# A helical minibinder against a DUF3168 domain-containing protein

An aspartate in a loop is the only acidic residue at this site on the target, a DUF3168 domain-containing protein from Actinomycetes. A histidine, a valine and a proline share its loop, and the neighbouring strands present glutamines, an arginine and aromatic rings. The binder is a 74-residue helical protein. All structures and outcomes here are computed, and none is an experimental measurement.

Target sequence: MSFLPHTELVAIAWLKGVPGIPDGAVGTTLPADSSAWPDGFLQIGVVGGSKHRDVPQHQPVVQVDCWAANPSGAKPPWGKANQLAERICRHCYGGVDDALPVQREVTLPDGYQAARVQSAYVVTEPRRIPSDEARYARYSLDLQLFWVAV

Starting binder: SSEAMRRAKALVEQMVRDGDTSEEIAERLIRIALQSPRLSNRAVLYLNMNLAATKDKEVKIALFRITQTIDRAQ

This is the structural model for those sequences.
């Protein structure tokens, strides 16, 4: 018997397919040591959305925090964090050179039903999130996914 | 382009109002995709945004069937 995948699992799997997102750089928990994410990290959390009553489509909204670190610098690497966020935005609009389409089945761990993402929409455009740590930069956006279990 | 996107959205909405089948609408969207994958992606997004926004159960079911038809064609 296969379980229905939860929102975070589907969102992580879909975001891993966005062009230019580093391998292993998508999750719900930011690793404490930035050496674990030298090319950036996408941290996601569910902020809203619900299942339709009349059709089996899920329409969750997730917040995506795009992190970058400059361990040797005194200034936050805002450009790197922004580039991660803009890659997500560009993919949602269907860039002509993207290796994967927006509409795709995502790879999930064994034991879950397959999920197909049908659309992605940037609900809130990326914005800087100030931090007390000068070496870290974070841009945050809200992403809505439209997906079905297969 | 934005003009092509507006036309694709209006076409989908018109075809739904006119009672066209999910297959007919999906076929039209697939033809648009052959011209421009970027236009097809935007048209499917507007389809799903309308699916999310509508409160009419029959329209919602029709829009969902169109998404499923497009999925099978891909």
């Amino acid at each position: 018997m296969s379980f229905l995948p939860h929102t975070e699992l589907v969102a992580i799997a879909w975001l891993k397919g966005v062009p230019g997102i580093p391998d292993g750089a998508v999750g719900t928990t930011l690793p404490a040591d930035s050496s674990a994410w030298p090319d950036g990290f996408l941290q996601i959390g569910v902020v809203g959305g619900s299942k339709h009553r009349d059709v089996p489509q899920h329409q969750p909204v997730v917040q995506v925090d795009c992190w970058a670190a400059n361990p040797s610098g005194a200034k936050p690497p805002w450009g790197k964090a922004n580039q991660l966020a803009e890659r997500i935005c560009r993919h949602c609009y269907g860039g002509v050179d993207d290796a994967l389409p927006v509409q795709r089945e995502v790879t999930l761990p064994d034991g879950y039903q397959a999920a197909r993402v049908q659309s992605a929409y940037v609900v809130t455009e990326p914005r800087r999130i100030p931090s007390d740590e000068a070496r870290y930069a974070r841009y945050s956006l809200d992403l809505q996914l439209f997906w079905v279990a297969v | 382009s934005s003009e092509a996107m507006r036309r694709a959205k209006a076409l989908v909405e018109q075809m739904v109002r006119d009672g066209d089948t999910s297959e007919e609408i999906a076929e039209r969207l697939i033809r648009i995709a052959l011209q421009s994958p970027r236009l097809s992606n935007r048209a499917v997004l507007y389809l799903n945004m309308n699916l999310a926004a509508t409160k009419d159960k029959e329209v919602k079911i029709a829009l969902f069937r169109i998404t499923q038809t497009i999925d099978r064609a891909q």

The binder meets the target with its third and fourth helices. On helix 3, N41 and V44 lie against target Q103, L45 and M49 rest on target Y121, and N48 hydrogen-bonds to target Q57 and S119. On helix 4, K57 and K60 flank target D54, F64 lies against target V55, P56, Q57 and V148, and D71 pairs with target R116. Each mutant is made from the running best, initially the starting binder, and compared with it.

Mutant 1. F64M is predicted to weaken binding greatly. The binder's phenylalanine spans a largely nonpolar patch formed by target V55, P56, Q57 and V148, and with methionine in its place no reliable bound structure emerges. Methionine is also hydrophobic, but it is narrow and flexible, which suggests that the patch prefers a broad, rigid ring.

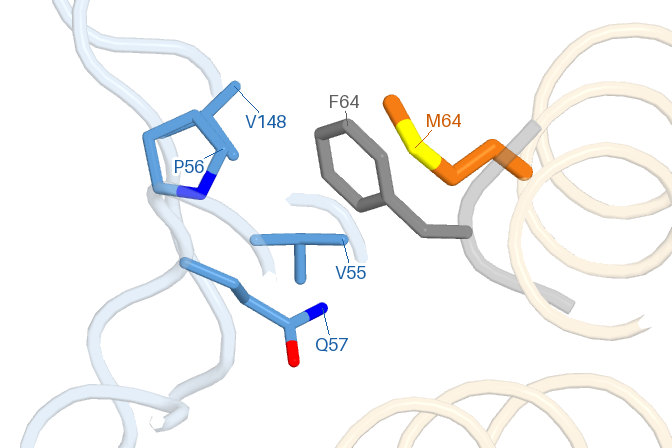
F64M beside target V55, P56, Q57 and V148, with the old side chain in gray, the new one in orange and target residues in blue. Each close-up shows one of several predicted models, with close polar atoms joined by dashes; the text counts only contacts that most of the models share.

Mutant 2. F64L+Q74H underperforms badly in silico. Leucine offers the same patch a shorter, branched side chain, while histidine replaces the binder's terminal glutamine, which hydrogen-bonds to target Q103 and R116. The mutant cannot be placed on the target with confidence. Either mutation could contribute, although the first mutant casts suspicion on the loss of the ring.

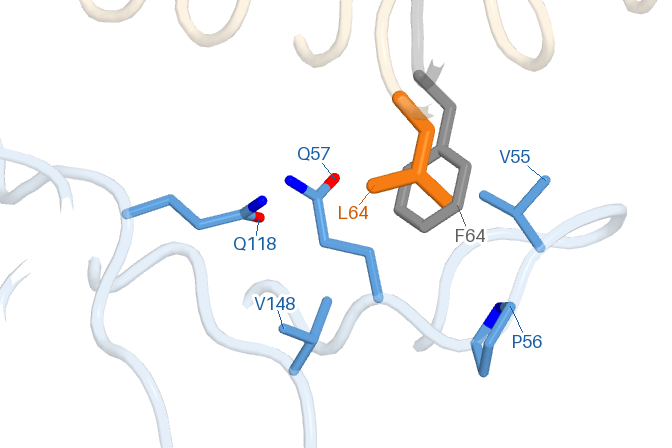
F64L with target V55, P56, Q57, Q118 and V148.

Mutant 3. With L45A+F64R, predicted binding is sharply reduced. Alanine trims the helix 3 leucine that rests on target S119 and Y121, and arginine brings a positive charge to the nonpolar patch under F64. Burying that charge would probably be costly, but the complex is too uncertain to inspect, and the two effects cannot be separated.

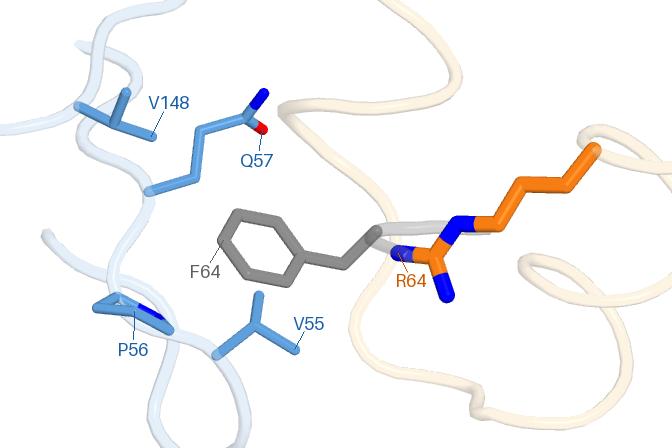
F64R, overlaid on the earlier design's pose, with target V55, P56, Q57 and V148.

Mutant 4. A52N+K60Y is predicted to be strongly deleterious. Binder A52 only grazes target H52, Q59 and F146, whereas binder K60 lies along target H52, D54 and V55 and forms a salt bridge with the aspartate. Tyrosine cannot supply that charge, and asparagine may crowd the space beside A52. Both explanations are inferences, since no dependable pose remains.

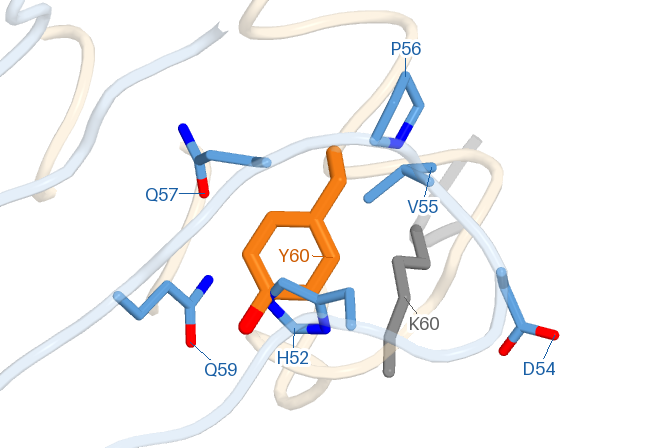
K60Y, overlaid on the earlier design's pose, with target H52, D54, V55, P56, Q57 and Q59.

Mutant 5. K57Y+F64N is predicted to be very harmful. Tyrosine displaces the binder lysine that leans on target D54, and a small polar amide replaces the ring over target V55 and P56. The binding mode becomes uncertain. A loss of favourable charge and a loss of nonpolar cover are both plausible causes.

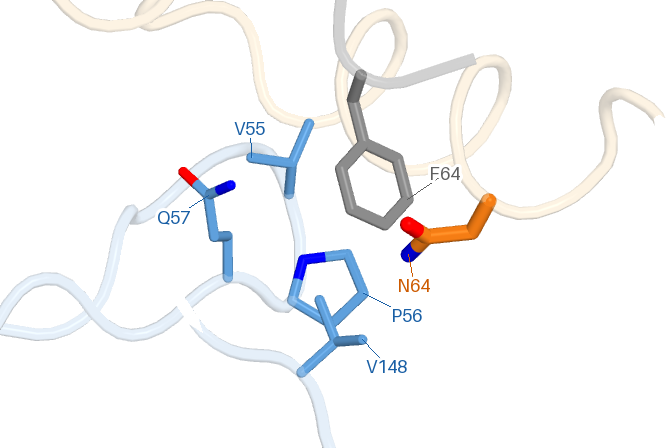
F64N, overlaid on the earlier design's pose, with target V55, P56, Q57 and V148.

Mutant 6. For R38N+F64L, predicted binding again falls steeply. Binder R38, on helix 3, has no persistent contact with the target, yet this mutant also lacks a credible pose. F64L has now fared poorly with two different partners, making it the likelier cause, though it is never tested alone.

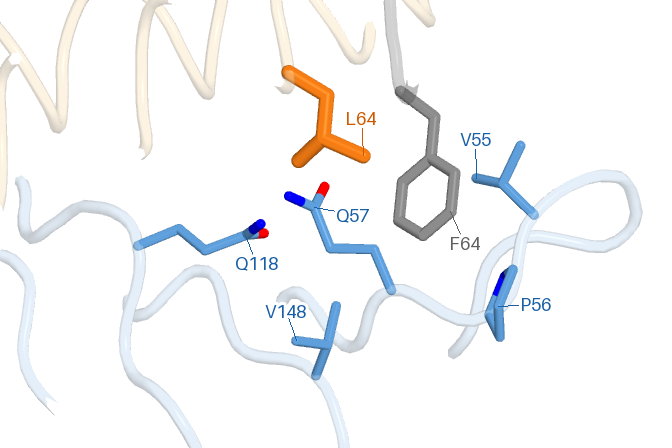
F64L, overlaid on the earlier design's pose, with target V55, P56, Q57, Q118 and V148.

Mutant 7. K57E+I61P underperforms in silico by a wide margin. Glutamate puts a negative charge where binder K57 meets target D54. Binder I61 merely brushes target D54 and V55, but proline lacks the backbone NH that a helix needs and could distort helix 4 between K60 and F64. Repulsion, distortion or both may explain why no trustworthy complex is found.

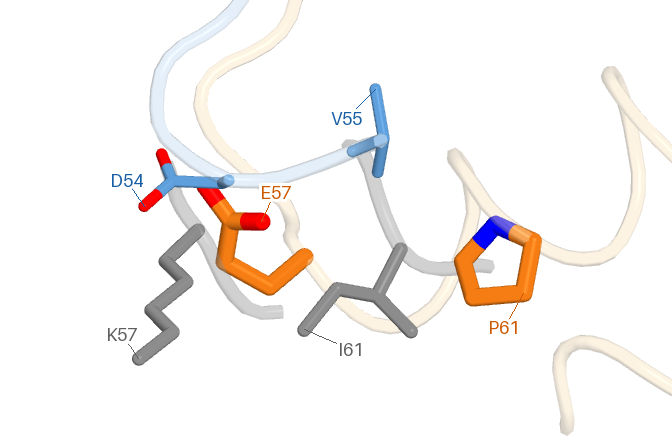
I61P and K57E, overlaid on the earlier design's pose, with target D54 and V55.

Mutant 8. S40G+N41M is predicted to strengthen binding. Binder position 40 makes no lasting target contact as either serine or glycine. At position 41, asparagine touches target V102 and hydrogen-bonds to Q103, whereas methionine reaches target Y93, G94 and P101. Binder V44 loses its contact with target Q103, and binder Q74 its hydrogen bond to target R116. A long nonpolar side chain plausibly suits this edge of the site well enough to offset those losses, but the glycine may also contribute. Both mutations are carried into the running best.

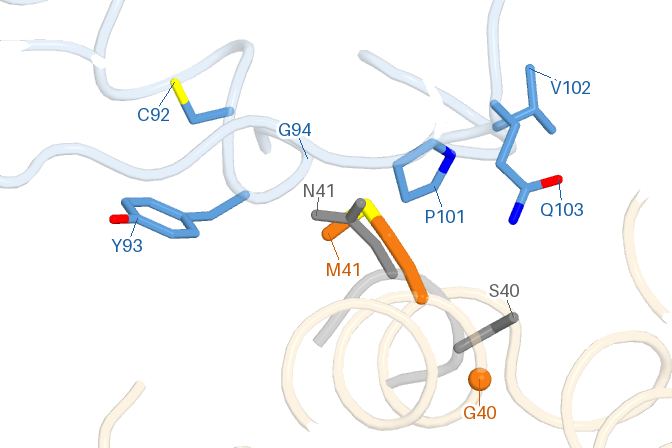
N41M and S40G with target Y93, G94, P101, V102 and Q103.

Mutant 9. K57G+K60L is predicted to weaken binding severely. In the running best, both binder lysines lie against target D54, with K60 forming the salt bridge and also hydrogen-bonding to target H52. Neither replacement offers a charge or a side-chain hydrogen bond, and glycine may loosen the helix. The mutant has no convincing pose, consistent with a need for positive charge beside this loop.

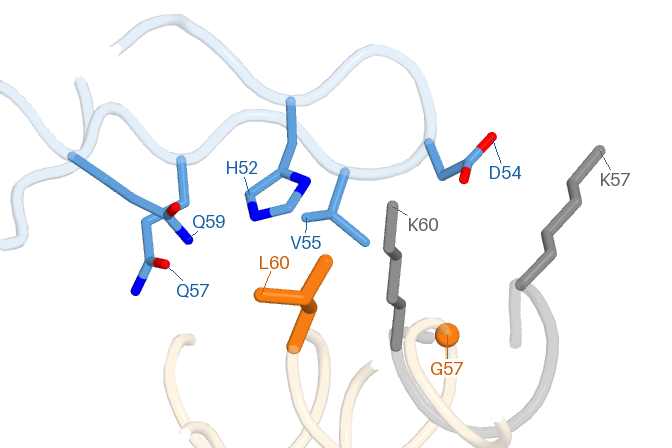
K60L and K57G, overlaid on the earlier design's pose, with target H52, D54, V55, Q57 and Q59.

Mutant 10. With K57L, predicted binding is reduced. Leucine still lies against target D54, so contact alone appears insufficient. Lysine probably adds an electrostatic attraction even without forming a salt bridge. Farther along the helix, binder D71 loses its salt bridge to target R116, a change that the local contacts do not explain.

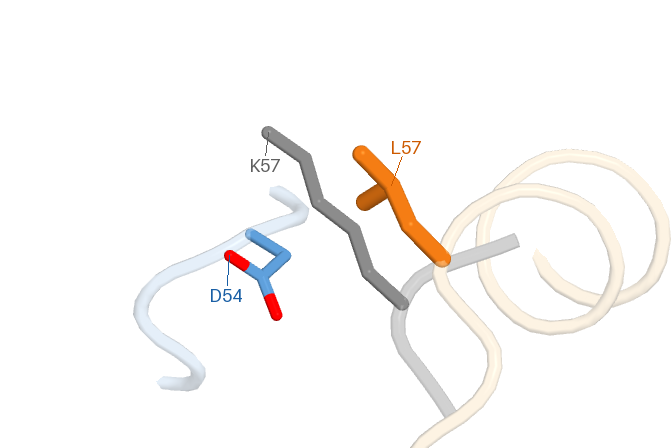
K57L next to target D54.

Mutant 11. T21V outperforms the running best in silico by a large margin. The residue sits in a binder loop, and neither threonine nor valine makes steady contact with the target. The interface gains a hydrogen bond from binder Q68 to target Q118. Replacing a hydroxyl with a methyl group might settle the binder's own fold, but the contacts do not account for so large an effect. T21V joins S40G+N41M in the running best.

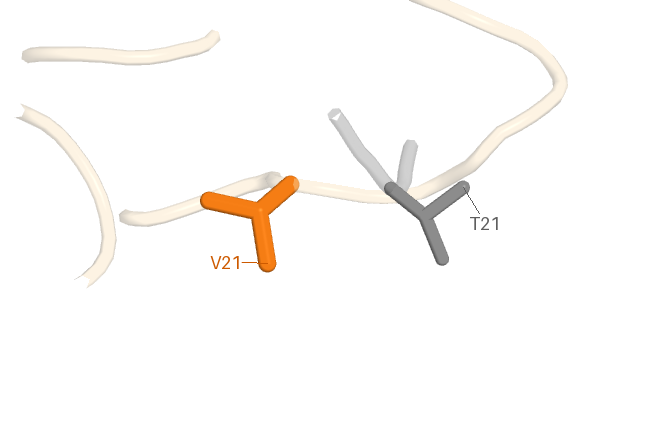
T21V, with the old binder overlaid on the new pose and no target residue near enough to be drawn.

Mutant 12. F64A is predicted to be deleterious. Alanine keeps the contact with target V55 but does not reach P56, Q57 or V148. Binder K60 no longer rests on target H52, and binder Q68 and D71 lose their hydrogen bonds to target Q118, although binder M49 gains a contact with target F146. The ring thus seems to help seat the whole of helix 4. A pose survives here, unlike with F64M, but the background has changed, so alanine cannot be ranked above methionine.

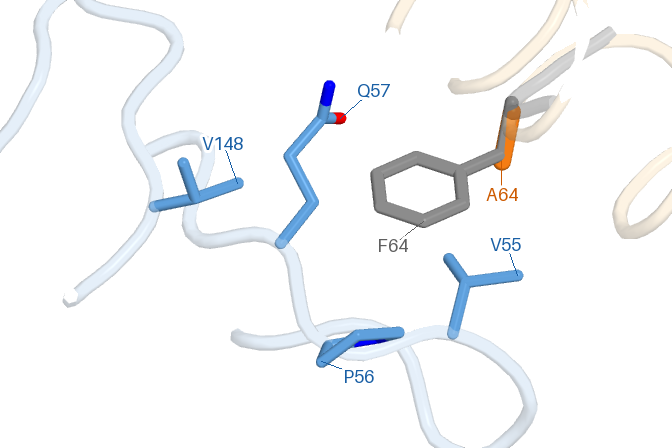
F64A with target V55, P56, Q57 and V148.

Mutant 13. Predicted binding is reduced by D71S. The binder's aspartate lies against target R116 and Q118, forming a salt bridge with the first and a hydrogen bond with the second. Serine still hydrogen-bonds to R116, including a backbone interaction, but gives up the charge pair and the contact with Q118. Neutral hydrogen bonds appear to be an incomplete substitute for the carboxylate.

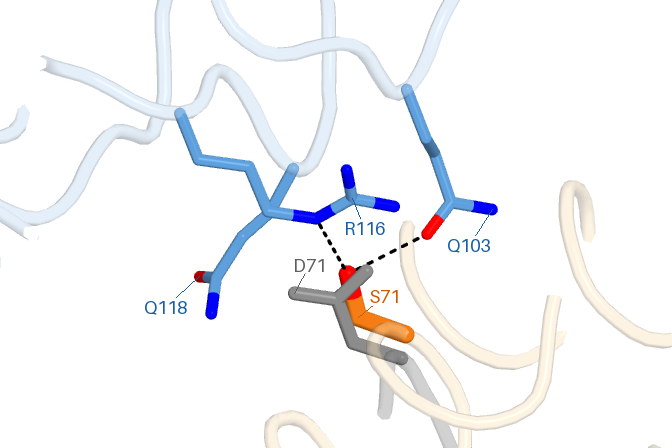
D71S with target Q103, R116 and Q118.

Mutant 14. K57F+F64K is predicted to be highly deleterious. The pair puts a ring beside charged target D54 and a charge on the nonpolar patch around target V55, and the complex no longer takes a well-defined form. The result agrees with the single mutants at both positions, though the share of each mutation is unknown.

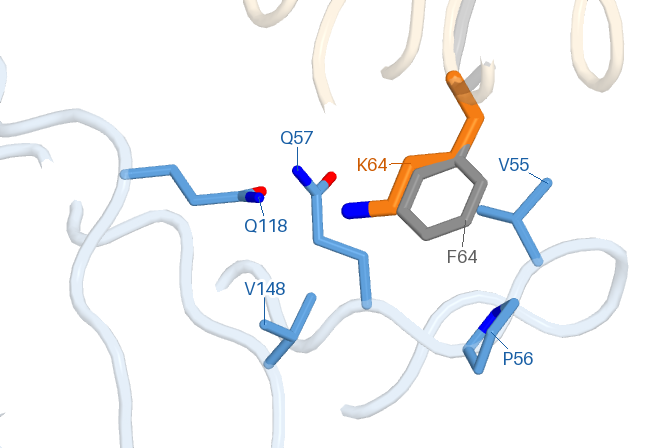
F64K, overlaid on the earlier design's pose, with target V55, P56, Q57, Q118 and V148.

Mutant 15. M41R+Q74D underperforms in silico. In the running best, binder M41 now rests on target V102. Arginine keeps that contact and adds target L100, but brings a charge among nonpolar side chains, which may be unfavourable. Binder position 74 only skims target Q103 as either glutamine or aspartate, and binder D71 stops packing against target Q118. Neither mutation can be singled out.

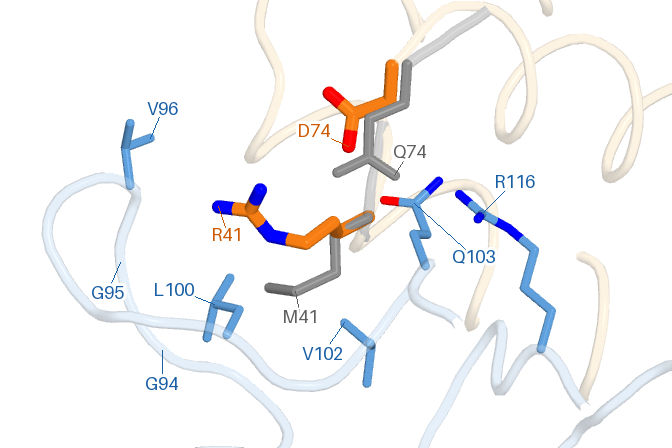
M41R and Q74D with target G94, V96, L100, V102, Q103 and R116.

Mutant 16. With L45A+Q68D, predicted binding is essentially unchanged. Alanine gives up the binder leucine's contact with target Y121 and just grazes S119, while aspartate loses the glutamine's hydrogen bond to target Q118. Binder M49 gains target F146, and binder D71 trades its contacts with target Q118 for a hydrogen bond to Q103. These adjustments may compensate for the losses, and the result suggests that F64R was the main liability in mutant 3. Neither mutation is carried forward.

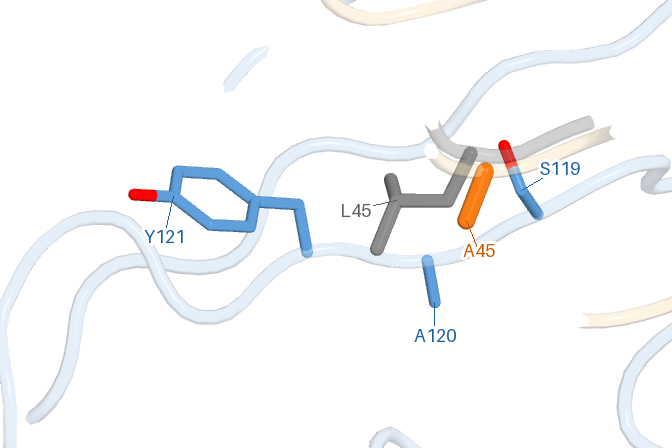
L45A with target S119, A120 and Y121.

The best design overall is mutant 11, which carries T21V+S40G+N41M. It has a confidently modelled interface and is predicted to bind far better than the starting binder.

Final binder: SSEAMRRAKALVEQMVRDGDVSEEIAERLIRIALQSPRLGMRAVLYLNMNLAATKDKEVKIALFRITQTIDRAQ

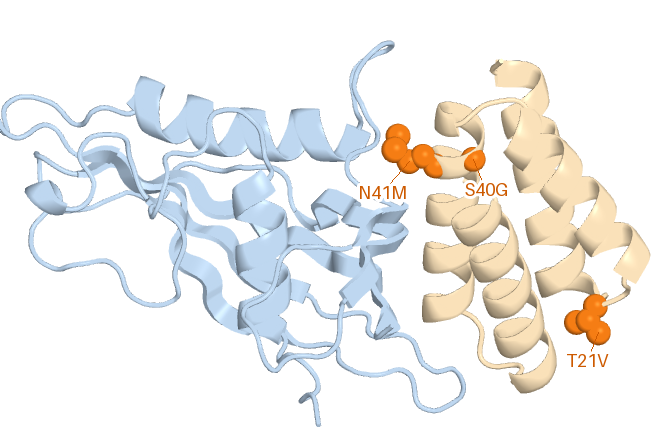
The final complex, with the target in pale blue, the binder in pale orange and the side chains that differ from the start as orange spheres.

For this target, the predictions favor a helix 4 that presents positive charge, an aromatic ring and negative charge, in that order. Binder K57 and K60 complement target D54, binder F64 covers target V55, P56, Q57 and V148, and binder D71 pairs with target R116 while hydrogen-bonding to Q118. Phenylalanine is preferred to every alternative tried at position 64, though most were tested alongside a second mutation.

On helix 3, the predictions favor methionine at position 41, near target V102, with the caveat that it arrives together with G40. Binder N48 keeps its hydrogen bonds to target Q57 and S119, and binder M49 its contact with target Y121, but neither is tested by mutation. Binder L45 and Q68 appear replaceable, at least as a pair, and valine is favored at position 21, away from the interface. The changes to avoid are removing the ring at 64, neutralizing or reversing the lysines beside target D54, removing the carboxylate at 71 and, probably, placing a proline within helix 4.